User: The target is the bacterial flagellar hook-basal body complex protein FliE: MEKPAVGNKVSEGMPKSFSAFLQDALNHVNDLHKQADAAAAELAAGKAIDLHQVVIASEKAGIATQLTLQVRNKVMEAYQEIMRMQV

The starting design is a 90-residue minibinder: SRLLLRRRRRRRSRKKRKIRKLEAVVKDTIDEVKLESEIFLAKVRKRVSRNSRKSRRLYREAKKAARDVIKSTKKIAKGFYKAAVKAILA

Structure prediction before any mutation:
Amino acid sequence: MEKPAVGNKVSEGMPKSFSAFLQDALNHVNDLHKQADAAAAELAAGKAIDLHQVVIASEKAGIATQLTLQVRNKVMEAYQEIMRMQV
Amino acid sequence: SRLLLRRRRRRRSRKKRKIRKLEAVVKDTIDEVKLESEIFLAKVRKRVSRNSRKSRRLYREAKKAARDVIKSTKKIAKGFYKAAVKAILA
């Protein structure tokens, strides 16, 4: 498959600025997972932490992951399909 | 030249169709995120005690987290929309 060099043809991938937005979102998701892991570790170490706080942190990280990937997948597929509608 | 004007109108119309389709996808994606956020809040309500003094505070924190996720998702979707429109119009 030939890679086009001219700007009127988008043969692959997402716009560069969207890739940057997505990378920032994925970094934030990773931070949420680290926070949830830290809260779980504190609970396991017997610290006086509320179990509900661990549950909320874990669920927040999970839904943020799910929604970020969902946005990426749906919007990427739609963009690629729309760009194939050349003319 | 009249032929050139017809060609320009056709291209503009096709680009408008692409942009409207992209807008619909972005709207549908945001609506799905709102639905998933409601499911998340229902899960939290089930896991925190209804009668606990802490449950109202924890649920409020969960609602804030859901709003933050929705806000972030809208920002990403709008950024993508703007970049894609620029590429379509180029």

Where do they meet?

Reply: Two binder helices lie along a mostly helical site, covering target residues from Asp50 to the C-terminus and an earlier patch around Phe18. All structures and binding effects here are computed predictions, not experimental measurements. Each round tests binder substitutions against the current lead, initially the starting design.

User: Is the Leu22Tyr + Ala90Pro variant likely to gain or lose affinity?

Reply: Binder Leu22 rests against target Ile82, while Ala90, at the chain's end, has no lasting contact. The variant is predicted to lose affinity and is dropped. No reliable bound arrangement emerges. Tyrosine may be too bulky here, but its effect cannot be separated from the proline's.

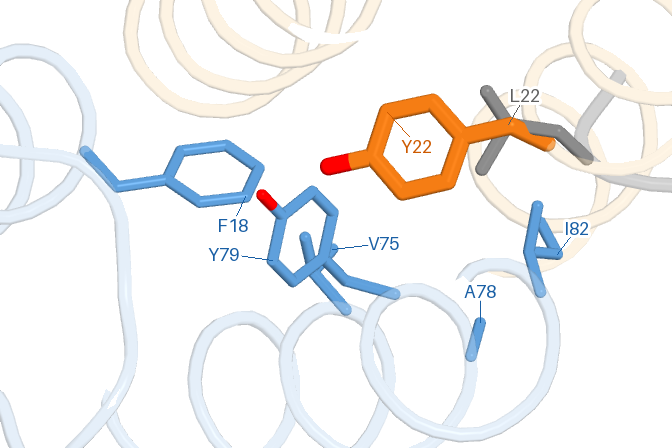
Leu22Tyr, with the old side chain gray, the new one orange, and target residues including Ala78, Tyr79 and Ile82 blue. These views use one predicted model apiece and draw its polar contacts as dashes; only those that persist from model to model count as bonds in the text.

User: How does Lys21Phe + Ala87Glu alter recognition of the target?

Reply: Binder Lys21, on the first helix, forms a salt bridge with target Glu81 and touches Ile82. Ala87, on the second, grazes target Tyr79 and Met83. Predicted recognition improves, and the pair joins the current lead. The new ring spreads over target Ala78, Glu81, Ile82 and Met85, while the glutamate only brushes Tyr79. Either substitution could be responsible.

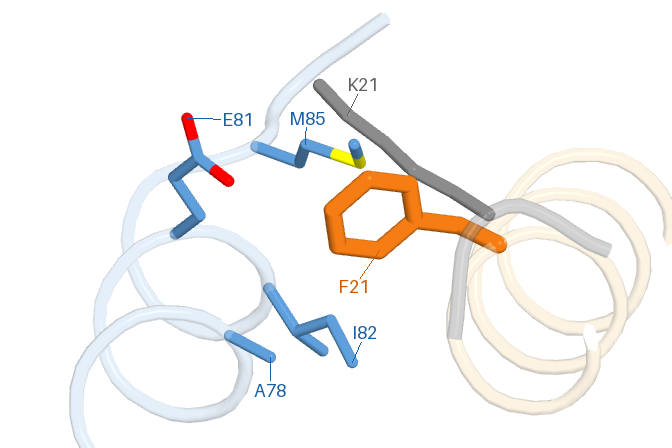
Lys21Phe beside target Ala78, Glu81, Ile82 and Met85.

User: Does Phe40Leu favour binding or disfavour it?

Reply: Binder Phe40, on the first helix, lies against target Glu59 and Ile63. Leucine is predicted to disfavour binding strongly, and the binder can no longer be placed with confidence. Both residues are hydrophobic, so the ring's reach and flat face probably matter. Phe40 stays.

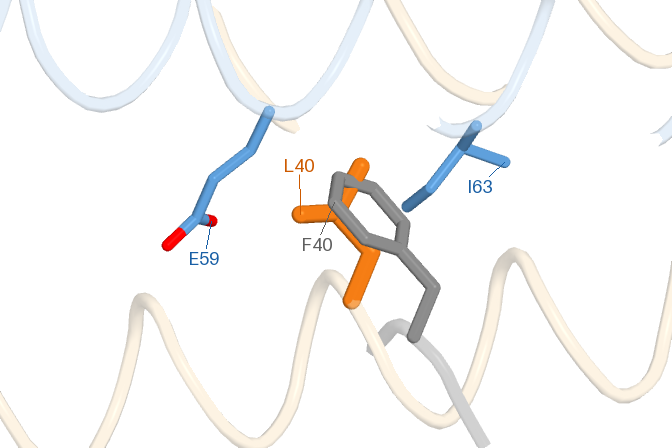
Phe40Leu beside target Glu59 and Ile63.

User: What is the verdict on Ala62Tyr?

Reply: Binder Ala62, on the second helix, makes no consistent contact with the target. The substitution is predicted to be highly beneficial and enters the current lead. Tyrosine reaches target Ile56 and Glu59, hydrogen bonding to the latter. It probably fills unused space, with a ring for the nonpolar surface and a hydroxyl for the carboxylate. Nearby, binder Asp68 gains a salt bridge to target Lys60, while binder Lys54 loses one to target Asp50.

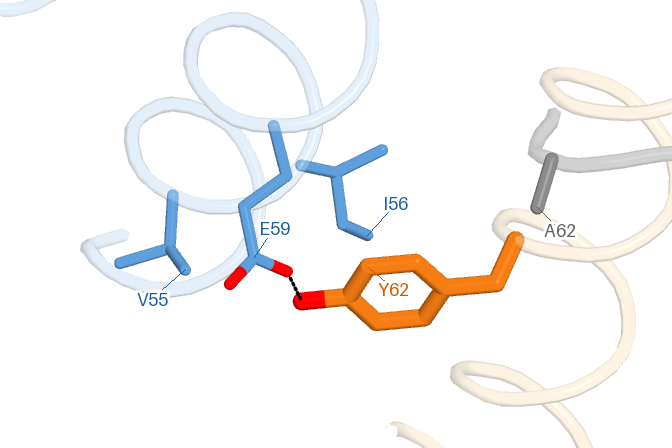
Ala62Tyr beside target Val55, Ile56 and Glu59.

User: Should Glu87Trp be avoided?

Reply: In the current lead, binder Glu87 now touches target Pro15 and hydrogen bonds to Tyr79 and the backbone of Lys16. Predicted binding drops sharply with tryptophan, so yes. It touches target Pro15, Ile82, Met83 and Gln86, but the hydrogen bonds disappear. The added bulk apparently cannot make up for that polar attachment.

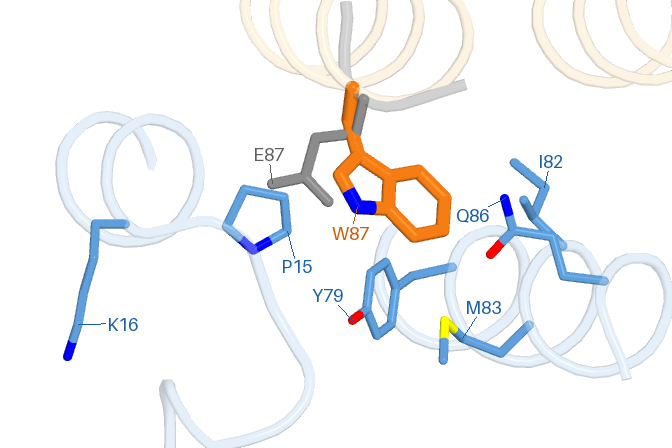
Glu87Trp among target Pro15, Lys16, Tyr79, Ile82, Met83 and Gln86.

User: Would Lys18Gln raise or lower affinity?

Reply: Binder Lys18, on the first helix, lies across target Ile82 and Met85. Affinity is expected to fall steeply, so lysine stays. Glutamine keeps the contact with Ile82 but loses Met85. Lysine's long hydrocarbon stem may be serving as a hydrophobic surface, though its charge could also contribute.

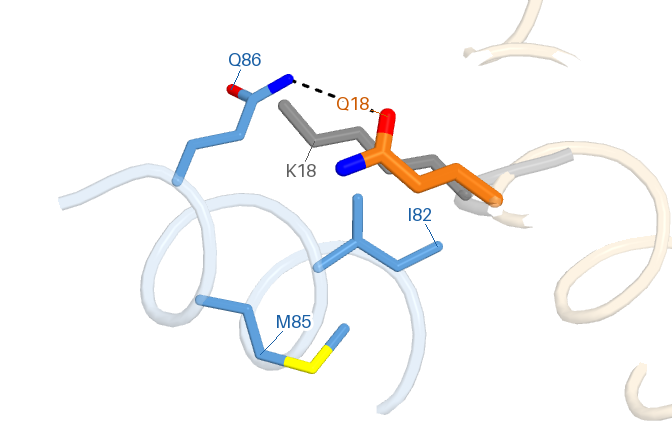
Lys18Gln beside target Ile82, Met85 and Gln86.

User: What does Leu58Lys do to recognition?

Reply: Binder Leu58, early in the second helix, touches target His52. Modelled recognition worsens, and leucine is kept. Lysine still meets His52, while distant binder Ala84 loses target Tyr79. These contacts offer no clear explanation.

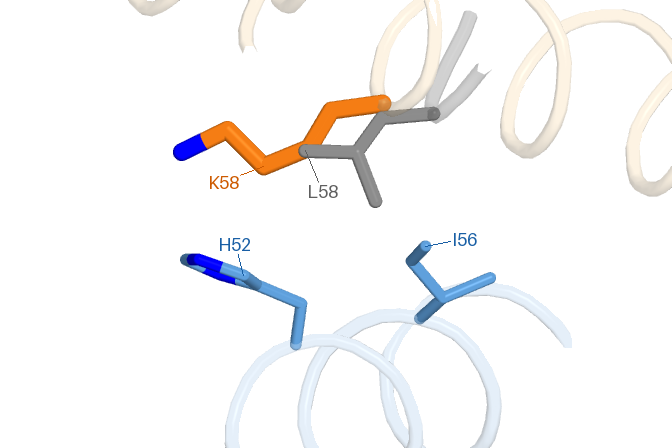
Leu58Lys beside target His52 and Ile56.

User: Is binding favoured or disfavoured by Lys43Arg + Ala65Val?

Reply: Binder Lys43 has no stable target partner, and Ala65 sits against target Lys60. The predictions strongly disfavour the pair. Arginine also finds no partner and valine still meets Lys60, but the binder's first helix loses packing against target Glu59, Leu67 and Lys74. The branched valine may wedge the partners apart, although this round does not isolate it.

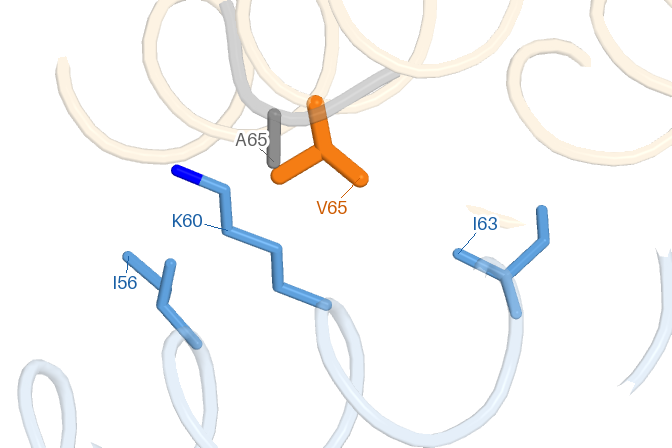
Ala65Val beside target Ile56, Lys60 and Ile63.

User: And the verdict on Phe21Glu + Ala83Met?

Reply: Binder Phe21 covers target Ala78, Glu81 and Ile82, and binder Ala83 nestles against target Pro15 and Phe18. The pair is predicted to be very detrimental and is discarded. Glutamate retains only Ile82, and methionine trades Pro15 for target Ser17. Repulsion from target Glu81 and crowding around the methionine are both plausible causes.

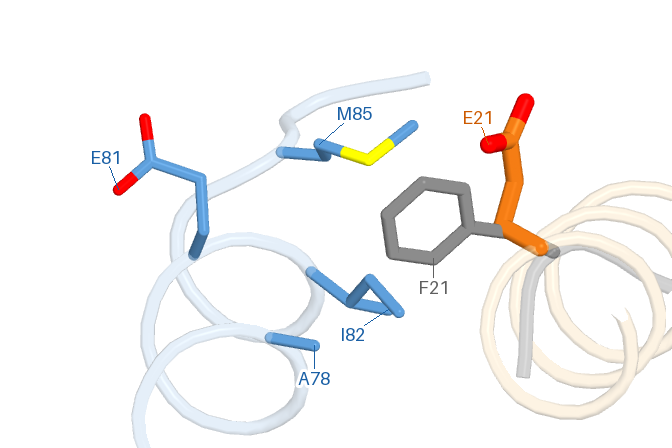
Phe21Glu beside target Ala78, Glu81, Ile82 and Met85.

User: Is Arg14Ile + Ile76Ala something to avoid?

Reply: Binder Arg14 skims target Val87, while binder Ile76 sits in a pocket of target Phe18, Phe21, Ala25, Thr68 and Val71. Computed binding falls a long way, so yes. The new isoleucine settles against Val87, but alanine manages only a glancing contact with Ala25. Emptying that largely hydrophobic pocket is the likelier cause, though the substitutions come together.

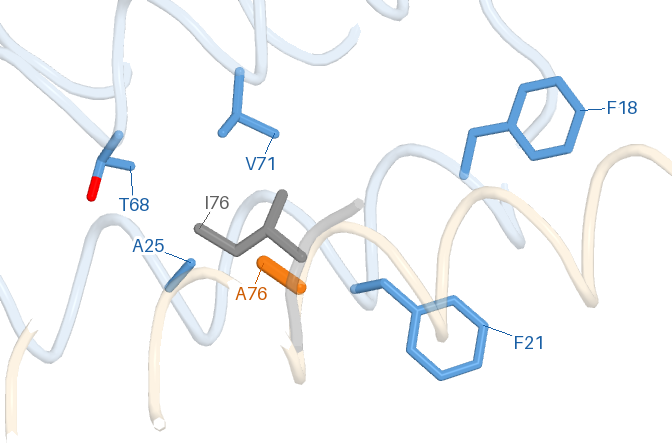
Ile76Ala among target Phe18, Phe21, Ala25, Thr68 and Val71.

User: Is Leu22Ile + Ile76Leu likely to gain or lose affinity?

Reply: Binder Leu22 touches target Ile82, and binder Ile76 occupies the pocket just described. The variant is predicted to gain affinity and becomes the current lead. Binder Ile22 keeps the same partner, while Leu76 gives up target Thr68 and reaches target Leu22. Leucine branches farther from the backbone than isoleucine, which may suit the pocket, but this round alone cannot assign the credit.

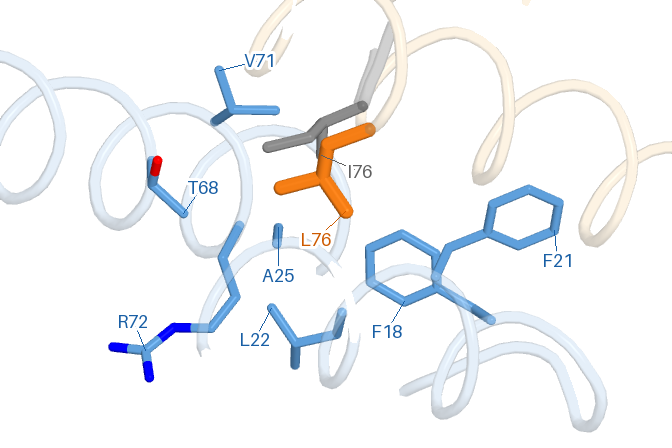
Ile76Leu among target Phe18, Phe21, Leu22, Ala25, Thr68 and Val71.

User: How does recognition change with Arg47Tyr + Phe80Trp?

Reply: Binder Arg47 makes a salt bridge with target Glu59, and binder Phe80 fits among target Pro15, Phe18, Val75 and Tyr79. Predicted recognition worsens greatly, so neither is kept. Tryptophan retains those partners and adds target Ala78, but the new tyrosine makes no lasting contact. Target Glu59 loses both the salt bridge and its hydrogen bond from binder Tyr62. That loss may be the cause, or tryptophan may be too large.

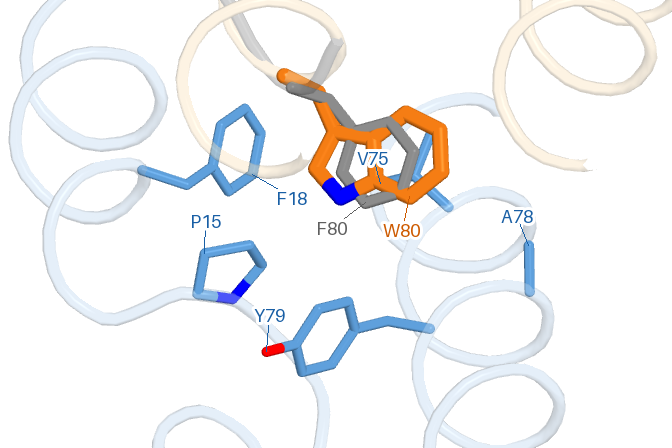
Phe80Trp among target Pro15, Phe18, Val75, Ala78 and Tyr79.

User: Does Val69Glu favour or disfavour binding?

Reply: Binder Val69, midway along the second helix, touches target Ile63, Ala64 and Leu67. The substitution seems to do neither in the predictions, and the current lead stands. Glutamate keeps Ile63 and Ala64, reaches target Lys60 and hydrogen bonds to target His28. Those gains may balance losses elsewhere, including the hydrogen bond from binder Tyr62 to target Glu59.

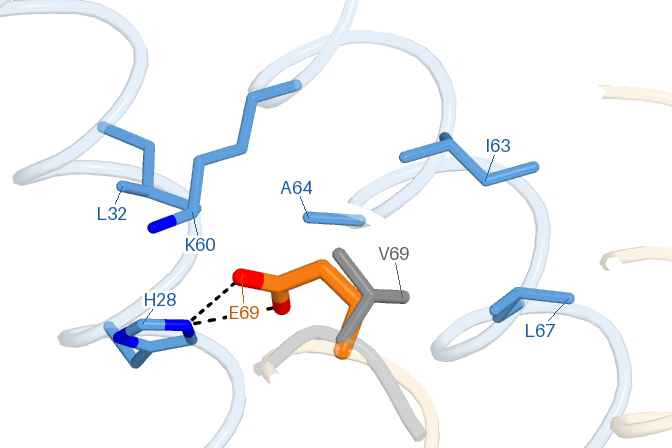
Val69Glu among target His28, Lys60, Ile63, Ala64 and Leu67.

User: What is the verdict on Leu76Ile?

Reply: Binder Leu76 contacts target Phe18, Phe21, Leu22, Ala25 and Val71. Reverting it is predicted to be highly detrimental. Isoleucine regains target Thr68 but loses target Leu22. Because binder Ile22 stays in place, this round isolates position 76 and supports keeping leucine. The side chains are the same size, so shape probably makes the difference, perhaps helped by leucine's greater preference for helices.

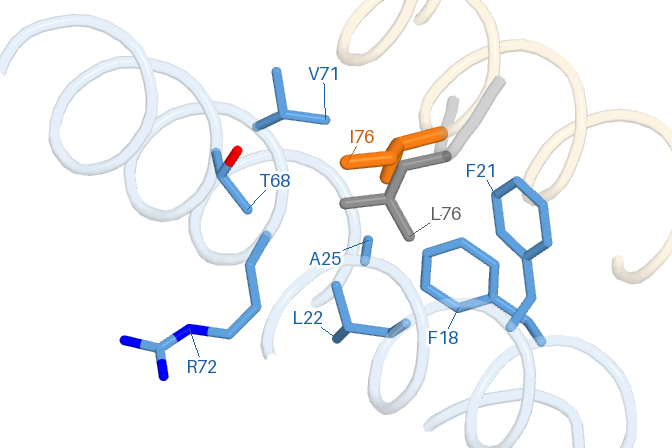
Leu76Ile among target Phe18, Phe21, Leu22, Ala25, Thr68 and Val71.

User: Should a designer avoid Leu76Phe?

Reply: The same binder leucine spans the pocket from target Phe18 to Val71. Modelled binding drops heavily with phenylalanine, so yes. The ring touches target Phe21, Leu22, Ala25 and Val71 but loses Phe18, and binder Phe80 parts from target Pro15. Reaching target Leu22 is apparently not enough, and the larger ring may displace its neighbours.

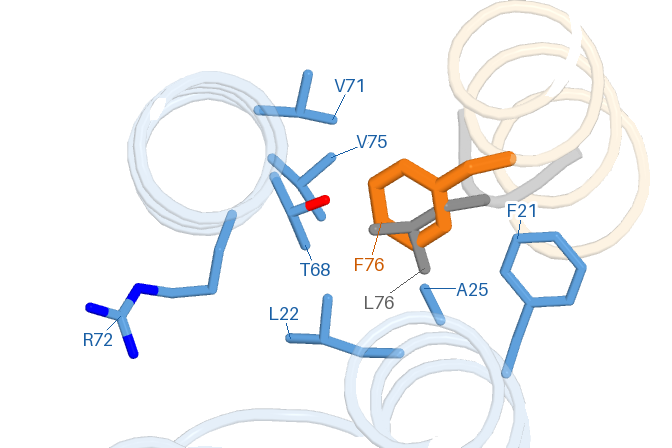
Leu76Phe among target Phe21, Leu22, Ala25 and Val71.

User: Would the Ala77Lys variant gain or lose affinity?

Reply: Binder Ala77, on the second helix, only just reaches target Val71. A large loss of affinity is predicted, so alanine stays. There is no dependable complex to inspect, but a long, charged side chain may find neither room nor water beside this hydrophobic surface.

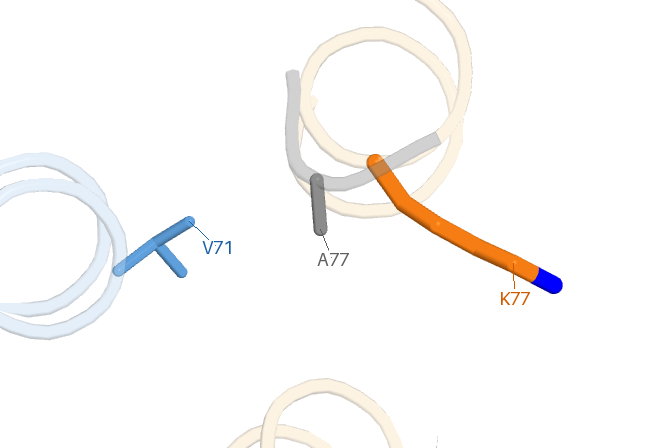
Ala77Lys beside target Val71.

User: How does Ser37Leu + Leu76Ile affect recognition?

Reply: Binder Ser37, on the first helix, brushes target Leu67, and binder Leu76 fills the pocket that includes target Phe21 and Leu22. Predicted recognition worsens, and the pair is set aside. The new leucine leans on Leu67, while isoleucine misses both of those pocket residues. The setback is smaller than with Leu76Ile alone, so Ser37Leu may partly compensate.

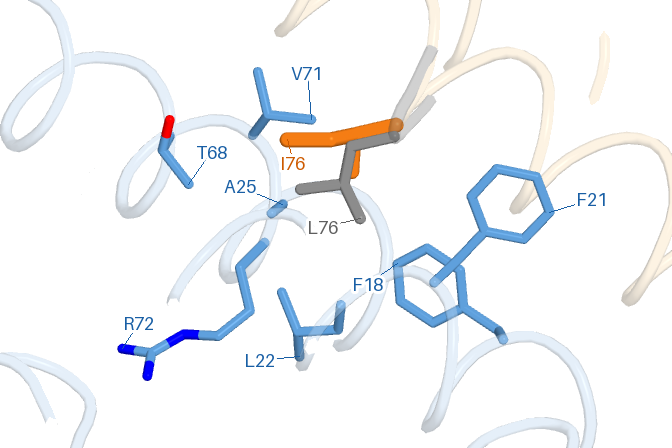
Leu76Ile among target Phe18, Phe21, Leu22, Ala25, Thr68 and Val71.

User: Does Ala77Arg + Glu87Asp work for binding or against it?

Reply: Binder Ala77 lightly touches target Val71. Binder Glu87 meets target Pro15 and Lys16, hydrogen bonding to the latter's backbone. The pair is predicted to work strongly against binding and is dropped. Arginine finds no consistent partner, and the shorter aspartate bonds to target Tyr79 instead of that backbone. Either bulk and charge at 77 or lost reach at 87 could explain it.

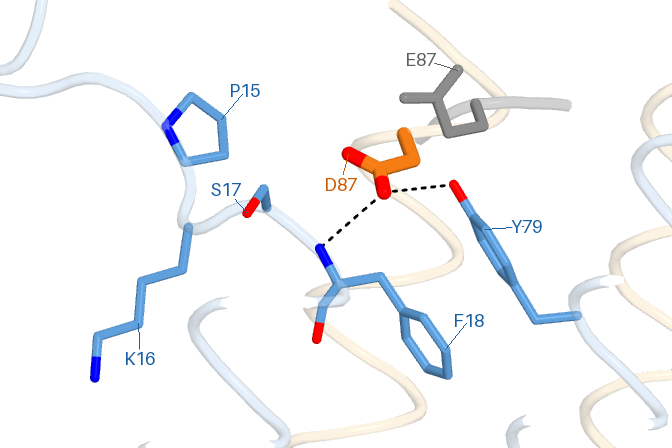
Glu87Asp beside target Pro15, Lys16 and Tyr79.

User: What verdict does Phe21Gln get?

Reply: Binder Phe21 lies over target Ala78, Glu81 and Ile82. The substitution is predicted to be neutral, so the current lead is unchanged. Glutamine touches only Ile82, while contacts appear elsewhere, such as binder Val25 with target Val75. The ring therefore seems dispensable, which cautions against crediting it for the gain from Lys21Phe + Ala87Glu.

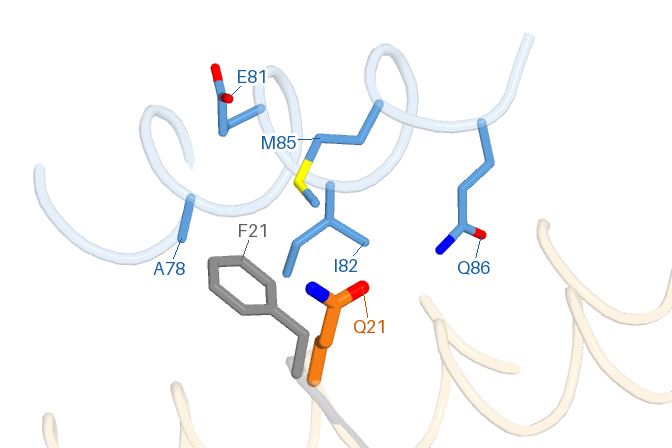
Phe21Gln beside target Ala78, Glu81, Ile82 and Met85.

User: Which design is best overall?

Reply: It carries Lys21Phe + Leu22Ile + Ala62Tyr + Ile76Leu + Ala87Glu, and is predicted to bind far better than the start, with a confidently modelled interface. Its sequence is: SRLLLRRRRRRRSRKKRKIRFIEAVVKDTIDEVKLESEIFLAKVRKRVSRNSRKSRRLYREYKKAARDVIKSTKKLAKGFYKAAVKEILA

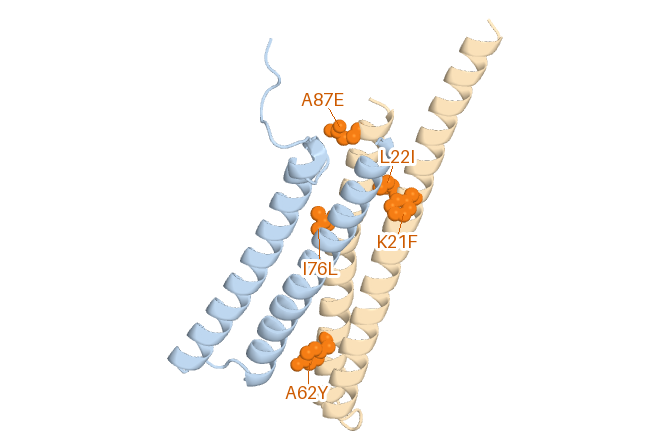
The whole final complex, with the target pale blue, the binder pale orange, and side chains that differ from the start as orange spheres.

User: What does this target want from a binder?

Reply: The predictions favour a long, closely fitted hydrophobic face with a few polar anchors. On the binder's second helix, the clearest preferences are tyrosine at 62, reaching target Ile56 and Glu59, and leucine at 76, the only residue tried there that touches both target Phe18 and Leu22. Binder Phe80 extends that hydrophobic face, leucine is preferred to lysine at 58, and glutamate at 87 reaches the backbone of target Lys16.

On the first helix, they favour long Lys18 across target Ile82 and Met85, and aromatic Phe40 beside target Glu59, where binder Arg47 also supplies a salt bridge. There is some latitude in the binder, as position 21 accepts glutamine and 69 accepts glutamate.

They argue against isoleucine or phenylalanine at binder position 76, leucine at 40, glutamine at 18, tryptophan at 87 and a long, positive side chain at 77. Less certainly, since the evidence comes from paired substitutions, they favour keeping 65 and 83 small and avoiding a negative charge at 21, a bulky ring at 22, or shorter side chains at 76 and 87.